Q: The target is a DUF6673 domain-containing protein, or possibly one domain of it.

Target sequence: MAQPLSCGGGFMRPTEQCRGSTGGPHTRKEDIVMLTVLGKEIDFDVTSPADMQRYLDAEAAMQRAAASLPPDPNPAAMATMEGLRAYQDYLAAQCKLLTDFIDTAFGDGTCNALLGPKTSLSTLLDVMEALHDAISSQGVQYAQRFAAYKPNRATRRKAAK

Starting binder: NKELLKEFAERMRKKQEEAKEEALELLERELEEEDDDDDDDDDEDRSAKIAFVLFILMIMMRISKFFYRFYRILFNRA

Predicted starting complex, target first:
């Protein structure tokens, strides 16, 4: 990303380096409209109304499903089979909430693509963190690209955006 | 579990602040360099840049808020 002086310079950092004149820039439009998470590409764009609707629906679904979570397990009961089974059910329910949220918000199969078949609360939290990081990076990249956009004054008066 | 989720939430909050700070620095730089010109058309263009950056920040903040608060959903006993 941090290319030589031409990327930071305003004099002859020609837009051809920024507009596909080379095959190397990672700031292509498609790079911004995709998330890169743990080496996988996820089709999610914070500026997409459909993607944001899907995300907000997933939030609501998770909040609704949380009403069915078992109570927090009693650590003292872990000495019994019933208490151990209740802990297993509780942990499975937490993992299911996270898995369902991820797949609903970011697309079916997302959690499996990122983690494979093994799930645990810890690895699901790692996925949540990676997704958050990717979304935050996407937002910053949009802000950077739009803030760096500077049409010349004549073009600006005609384009008016 | 609660300790794991609280450590997660703290990391996410710090990451949110870092991303917000970077976007705000870009915005402030544009405001400083754009102000050396008194053209009224520059004000409209600058206003559009500011509005878009703020819109993006609002979306990022909204999403990040859920990511560092969802542990309350998981425990229902924050």

A: All structures and outcomes here are computed predictions, not measurements.

Q: A23F+S64T in the binder: good idea or bad idea for binding?

A: Good idea; predicted affinity rises, and both are carried forward. In helix 1, A23 has no steady contact, whereas F23 packs against target V140 and A143. In helix 2, T64 keeps serine's hydrogen bond to target H132. The added nonpolar packing plausibly helps, though neither change is isolated.

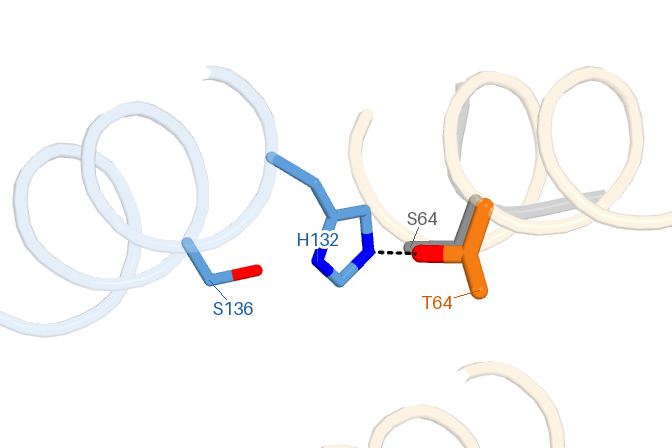
S64T beside target H132 and S136, with the old side chain gray, the new one orange and target residues blue. These views use one predicted model apiece and draw its polar contacts as dashes; the text counts only contacts that most of the models share.

Q: Is complex formation favoured or disfavoured by L5Q+E33I?

A: Strongly disfavoured in the prediction, which finds no reliable binding arrangement. Binder L5 packs against target L125, and loop residue E33 forms a salt bridge with target K150. Glutamine adds polarity and isoleucine removes charge, so either could contribute.

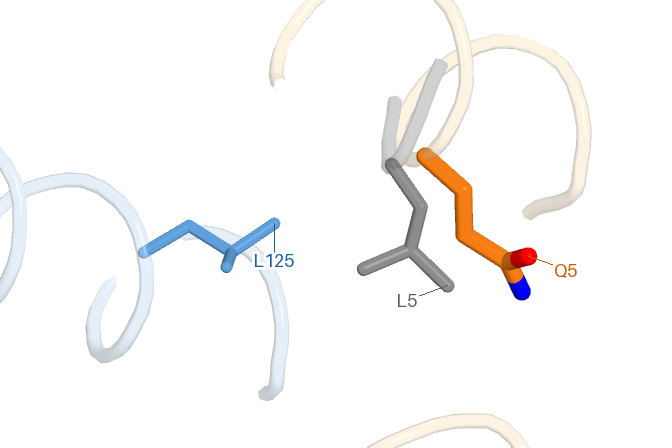
L5Q near target L125, with the variant laid onto the earlier pose.

Q: Does D42E weaken binding?

A: No, predicted binding looks unaffected, so D42 stays. The longer glutamate loses this helix 2 position's salt bridge to target R153, suggesting that the pairing is dispensable.

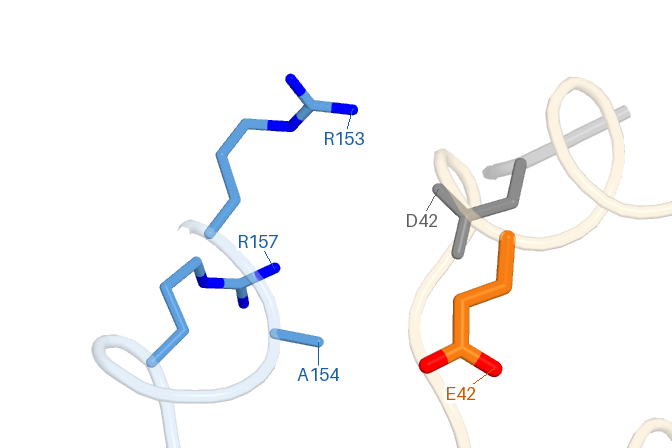
D42E with target R153, A154 and R157.

Q: Is L26A+D45E+K49R+R62Q worth it?

A: Probably not; predicted binding falls sharply and the placement becomes uncertain. Binder L26 rests on target A143 and Q144, while D45 grazes target P151. Binder K49 hydrogen-bonds to the backbone of target Y149, and R62 pairs with target E59. Lost bulk at 26, a reshaped cation at 49 or lost charge at 62 could each be costly.

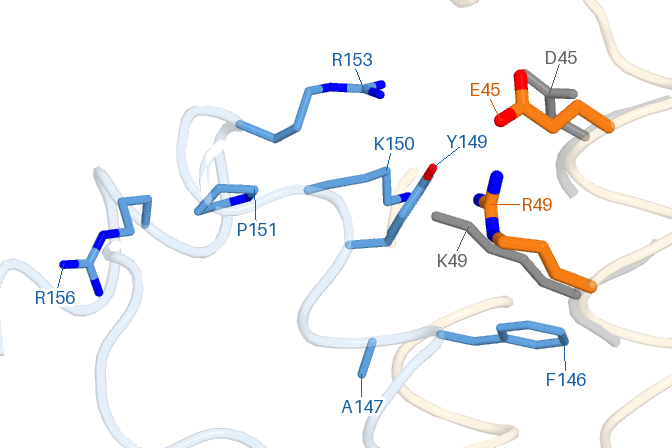
K49R and D45E with target F146, A147, Y149, K150, P151, R153 and R156.

Q: Up, down or flat: how does N1F+D41L+L74S affect binding?

A: Far down, as modelled, with no trustworthy pose. Binder N1 hydrogen-bonds to target Y87, and D41 has no steady partner. L74, late in helix 2, packs against target Q94 and L98. Small, polar serine would cover that patch poorly, making it a suspect.

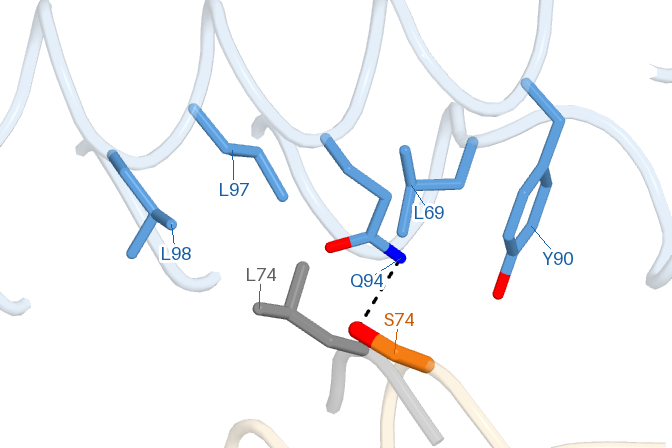
L74S with target L69, Y90, Q94, L97 and L98.

Q: Suppose M60L were present. Would this become a poorer binder?

A: No, a better one by prediction, and L60 is kept. Midway along helix 2, leucine retains methionine's contacts with target S136 and G139 and adds I135. Binder F67 and F70 also gain target F101. The branched side chain may seat the helix more snugly.

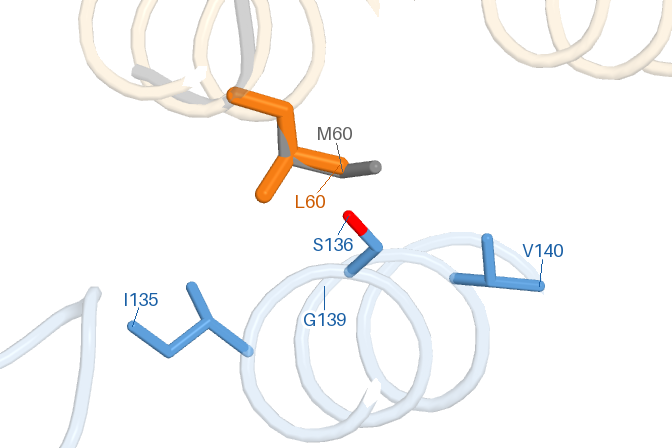
M60L with target I135, S136, G139 and V140.

Q: F8W+L26F+R62N+R77H: good idea or bad idea?

A: Bad idea; predicted binding drops steeply. In helix 1, W8 gains a hydrogen bond to the backbone of target L125 but loses F8's packing on target M128 and E129. F26 trades target A143 for A147, and H77, in the tail, trades target L69 for D72. Neutral N62 loses the salt bridge to target E59. That loss and the bulkier rings are possible causes.

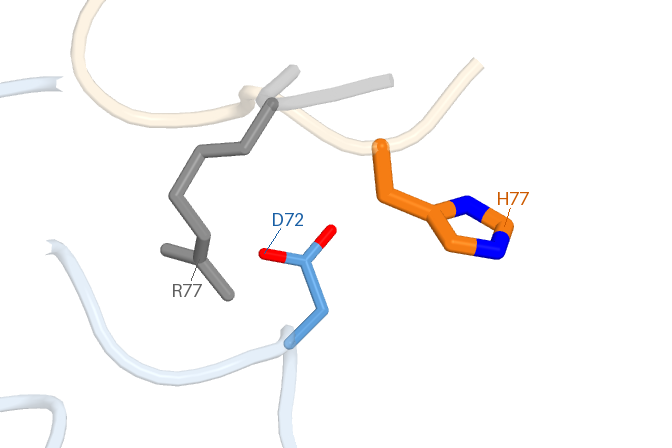
R77H near target D72, with the old binder laid onto the new pose.

Q: Is complex formation favoured or disfavoured by A19I+L26I+F70M+A78N?

A: Favoured, the prediction says, and all are carried forward. Unlike A19, binder I19 just reaches target H132 and S136. I26 keeps target Q144 but loses A143. In helix 2, flexible M70 keeps target M62, L98 and M128 but loses F101. Terminal position 78 has no steady partner either way. These contacts don't clearly explain the gain.

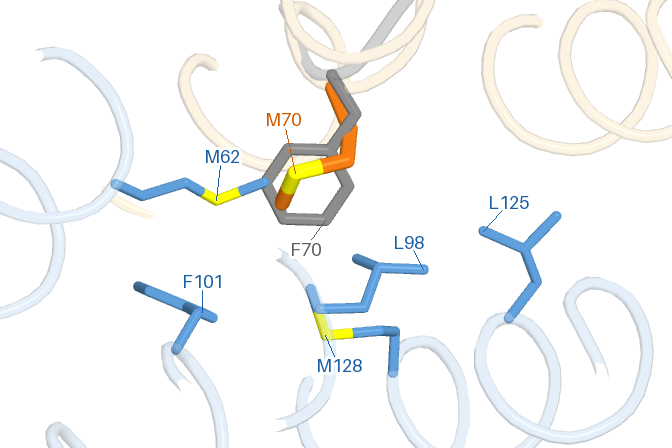
F70M with target M62, L98, F101, L125 and M128.

Q: Does E7Y+L24K+E30I weaken binding?

A: No, it strengthens predicted binding and becomes the best design so far. In helix 1, positions 7 and 24 have no steady target contact before or after. E30 only brushes target A147, while I30 packs against it, and binder I26 regains target A143. A nonpolar side chain plausibly suits alanine's methyl group better than a charged one.

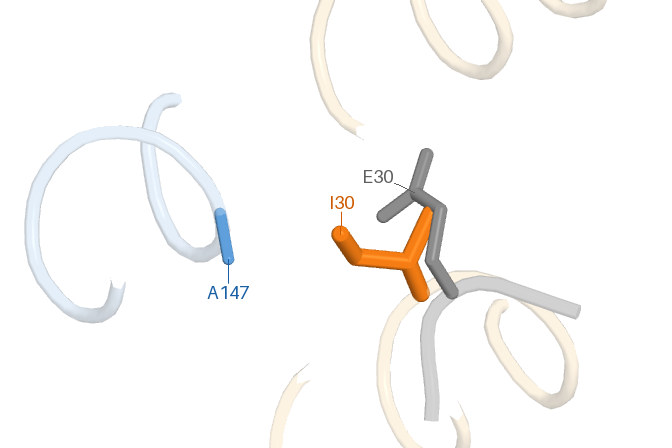
E30I beside target A147.

Q: What about I56M? Worth it?

A: Not for binding; no change is expected, so I56 stays. In helix 2, methionine keeps target G139 and reaches V46, but binder I59 loses target M52. The shifts may offset each other.

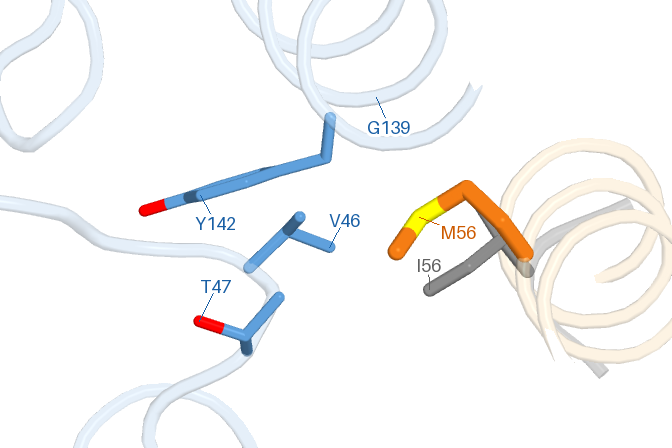
I56M with target V46, T47, G139 and Y142.

Q: Up, down or flat for E22K+E33H+D37E+A48L?

A: Flat in the prediction, so none is kept. Binder position 22 rests on target V140 with either charge, 37 stays unengaged, and 48 still skims target F146. H33 gives up the salt bridge to target K150 without evident cost, which points tentatively to L5Q in the second round.

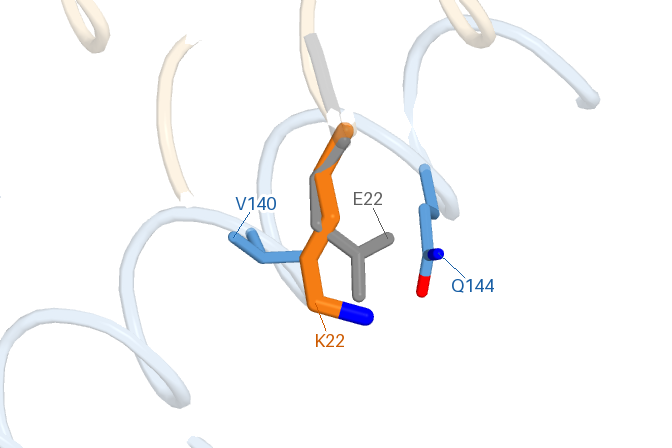
E22K with target V140 and Q144.

Q: Suppose N1S+M12Y+E22Q+L74V were present. A poorer binder?

A: No, predicted to be about as good, and nothing is adopted. Binder S1 loses a faint touch on target Y90, while Y12 and Q22 keep target H132 and V140, respectively. V74 preserves packing on target Q94 and L98, suggesting that a smaller side chain suffices if it is nonpolar.

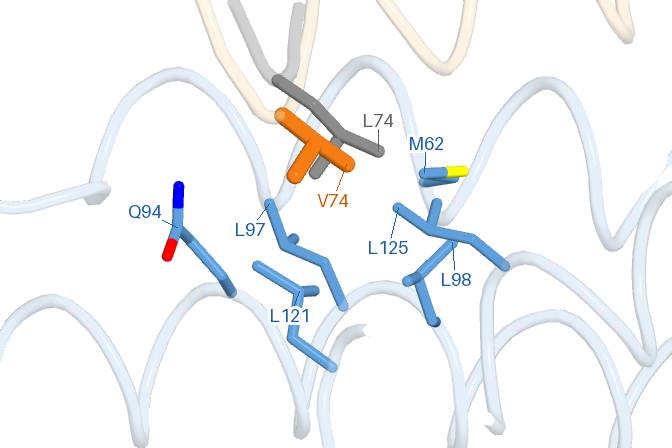
L74V with target M62, Q94, L97, L98, L121 and L125.

Q: N1S+E10T+E28R: good idea or bad idea?

A: Neither; predicted binding holds steady, and the best design so far stands. The binder's first residue swaps a light touch on target Y90 for equally light ones on Q94 and L121. Helix 1 positions 10 and 28 lack steady contacts, which may explain why their charge seems unimportant.

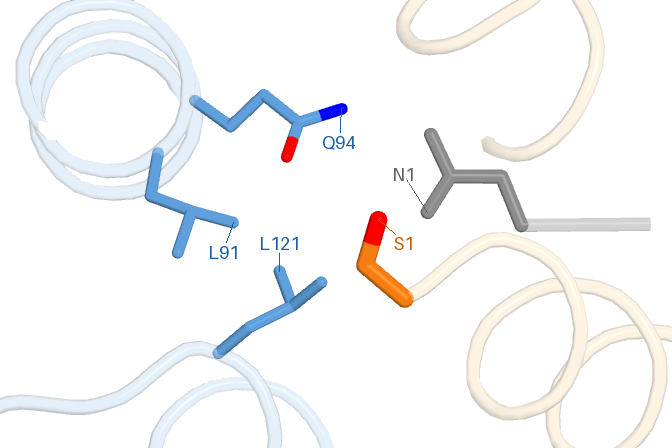
N1S with target L91, Q94 and L121, with the old binder laid onto the new pose.

Q: Is complex formation favoured or disfavoured by F23A+D42E+A48I+I56T?

A: Disfavoured, by prediction, so these are dropped. Binder A23 gives up the ring's packing on target V140 and A143. Position 42 stays unengaged, I48 packs more fully on target F146, and the more polar T56 still meets target G139. Together with the first round, this suggests F23 matters, though T56 may contribute.

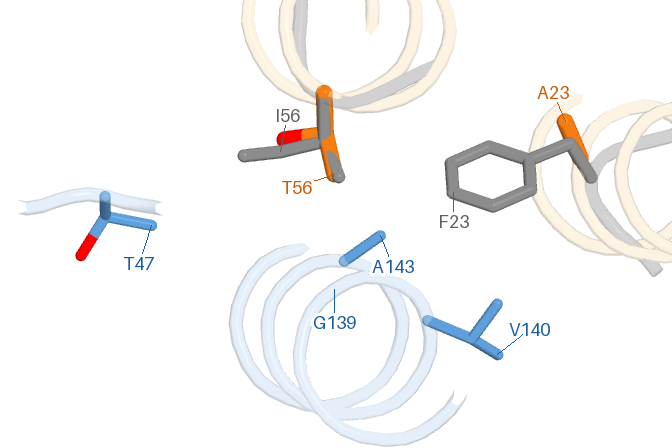
F23A and I56T with target T47, G139, V140 and A143.

Q: Does M12Y+D45E+R69M weaken binding?

A: No, modelled binding is much the same, and none is retained. Binder Y12 again keeps target H132. In helix 2, longer E45 sits more fully against target P151, while M69 loses arginine's hydrogen bond to target Q63. Small gains and losses may cancel.

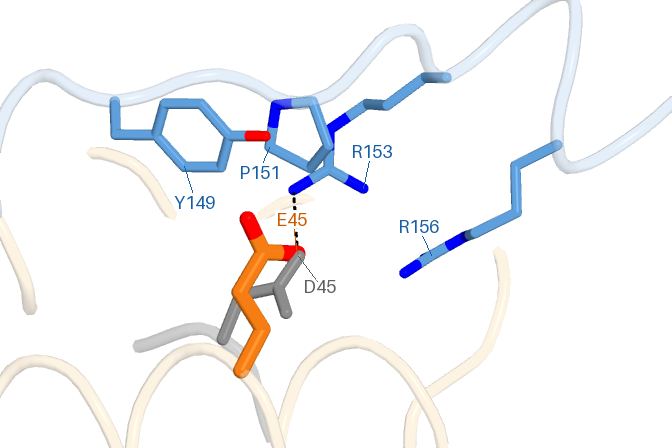
D45E with target Y149, P151, R153 and R156.

Q: Is D45E+I56M worth it?

A: Not for binding; no gain is predicted, so both are left out. Binder E45 packs on target P151 and adds a salt bridge to R156. M56 extends from target G139 to V46 and Y142. The extra contacts bring no evident benefit, and D45E now looks an unlikely cause of the fourth round's fall.

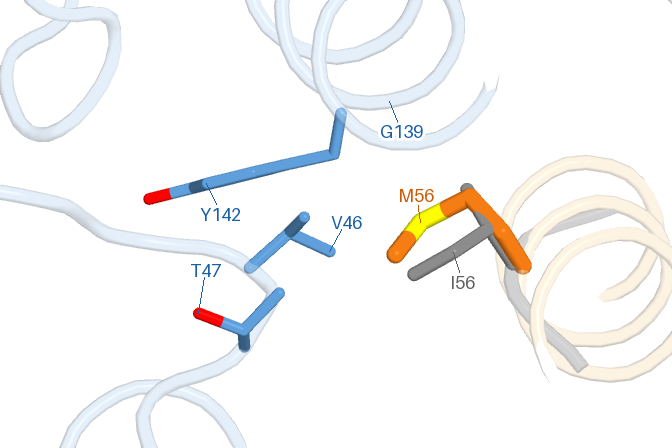
I56M with target V46, T47, G139 and Y142.

Q: Up, down or flat for Y71M?

A: Flat, as computed, so Y71 stays. Methionine loses the ring's packing between helix 2 and target L125, while binder F8 gains target M128 and E129, perhaps compensating.

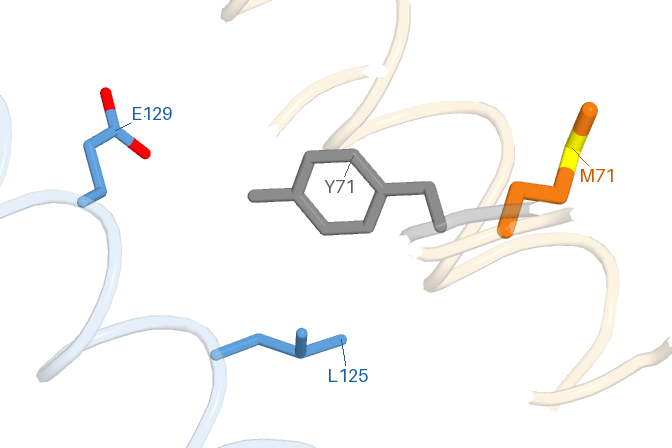
Y71M with target L125 and E129.

Q: Which design is best overall?

A: The one from round nine, carrying E7Y+A19I+A23F+L24K+L26I+E30I+M60L+S64T+F70M+A78N. It is predicted to bind far better than the start, with a confidently modelled interface.

Final binder: NKELLKYFAERMRKKQEEIKEEFKEILERILEEEDDDDDDDDDEDRSAKIAFVLFILMILMRITKFFYRMYRILFNRN

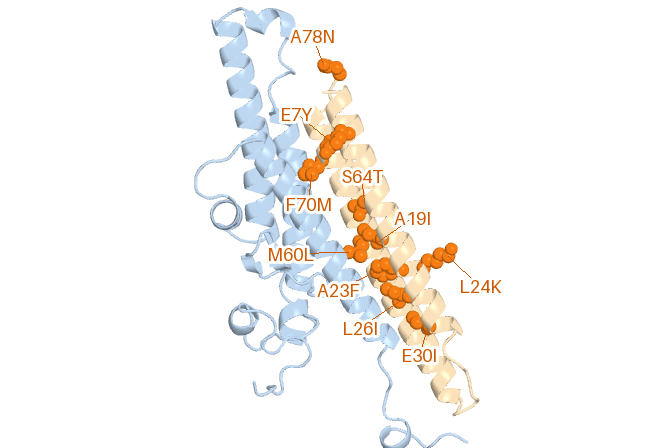
The whole final complex, with the target pale blue, the binder pale orange and side chains that differ from the start as orange spheres.

Q: What does this target want from a binder?

A: The predictions favour nonpolar packing from both helices. In helix 1, an aromatic F23 and branched I26 and I30 cover target V140, A143, Q144 and A147. In helix 2, leucine at 60 fits target I135, S136 and G139, the only gain traced to a single substitution. Hydrophobic binder residues F66, F67, M70 and L74 cover the patch around target M62, L98, F101 and M128.

Polar partners accompany that packing: binder R62 with target E59, binder R11 and K15 with target E129 and D133, binder T64 with target H132, and binder K49 with the target backbone at Y149. Extra contacts from binder positions 45 and 56 bring no predicted gain.

The predictions lean against alanine at binder positions 23 or 26, polar residues at 5 or 74, bulkier rings at 8 or 26, and removing the charge at 62. Each warning comes from combined substitutions, so it remains an inference.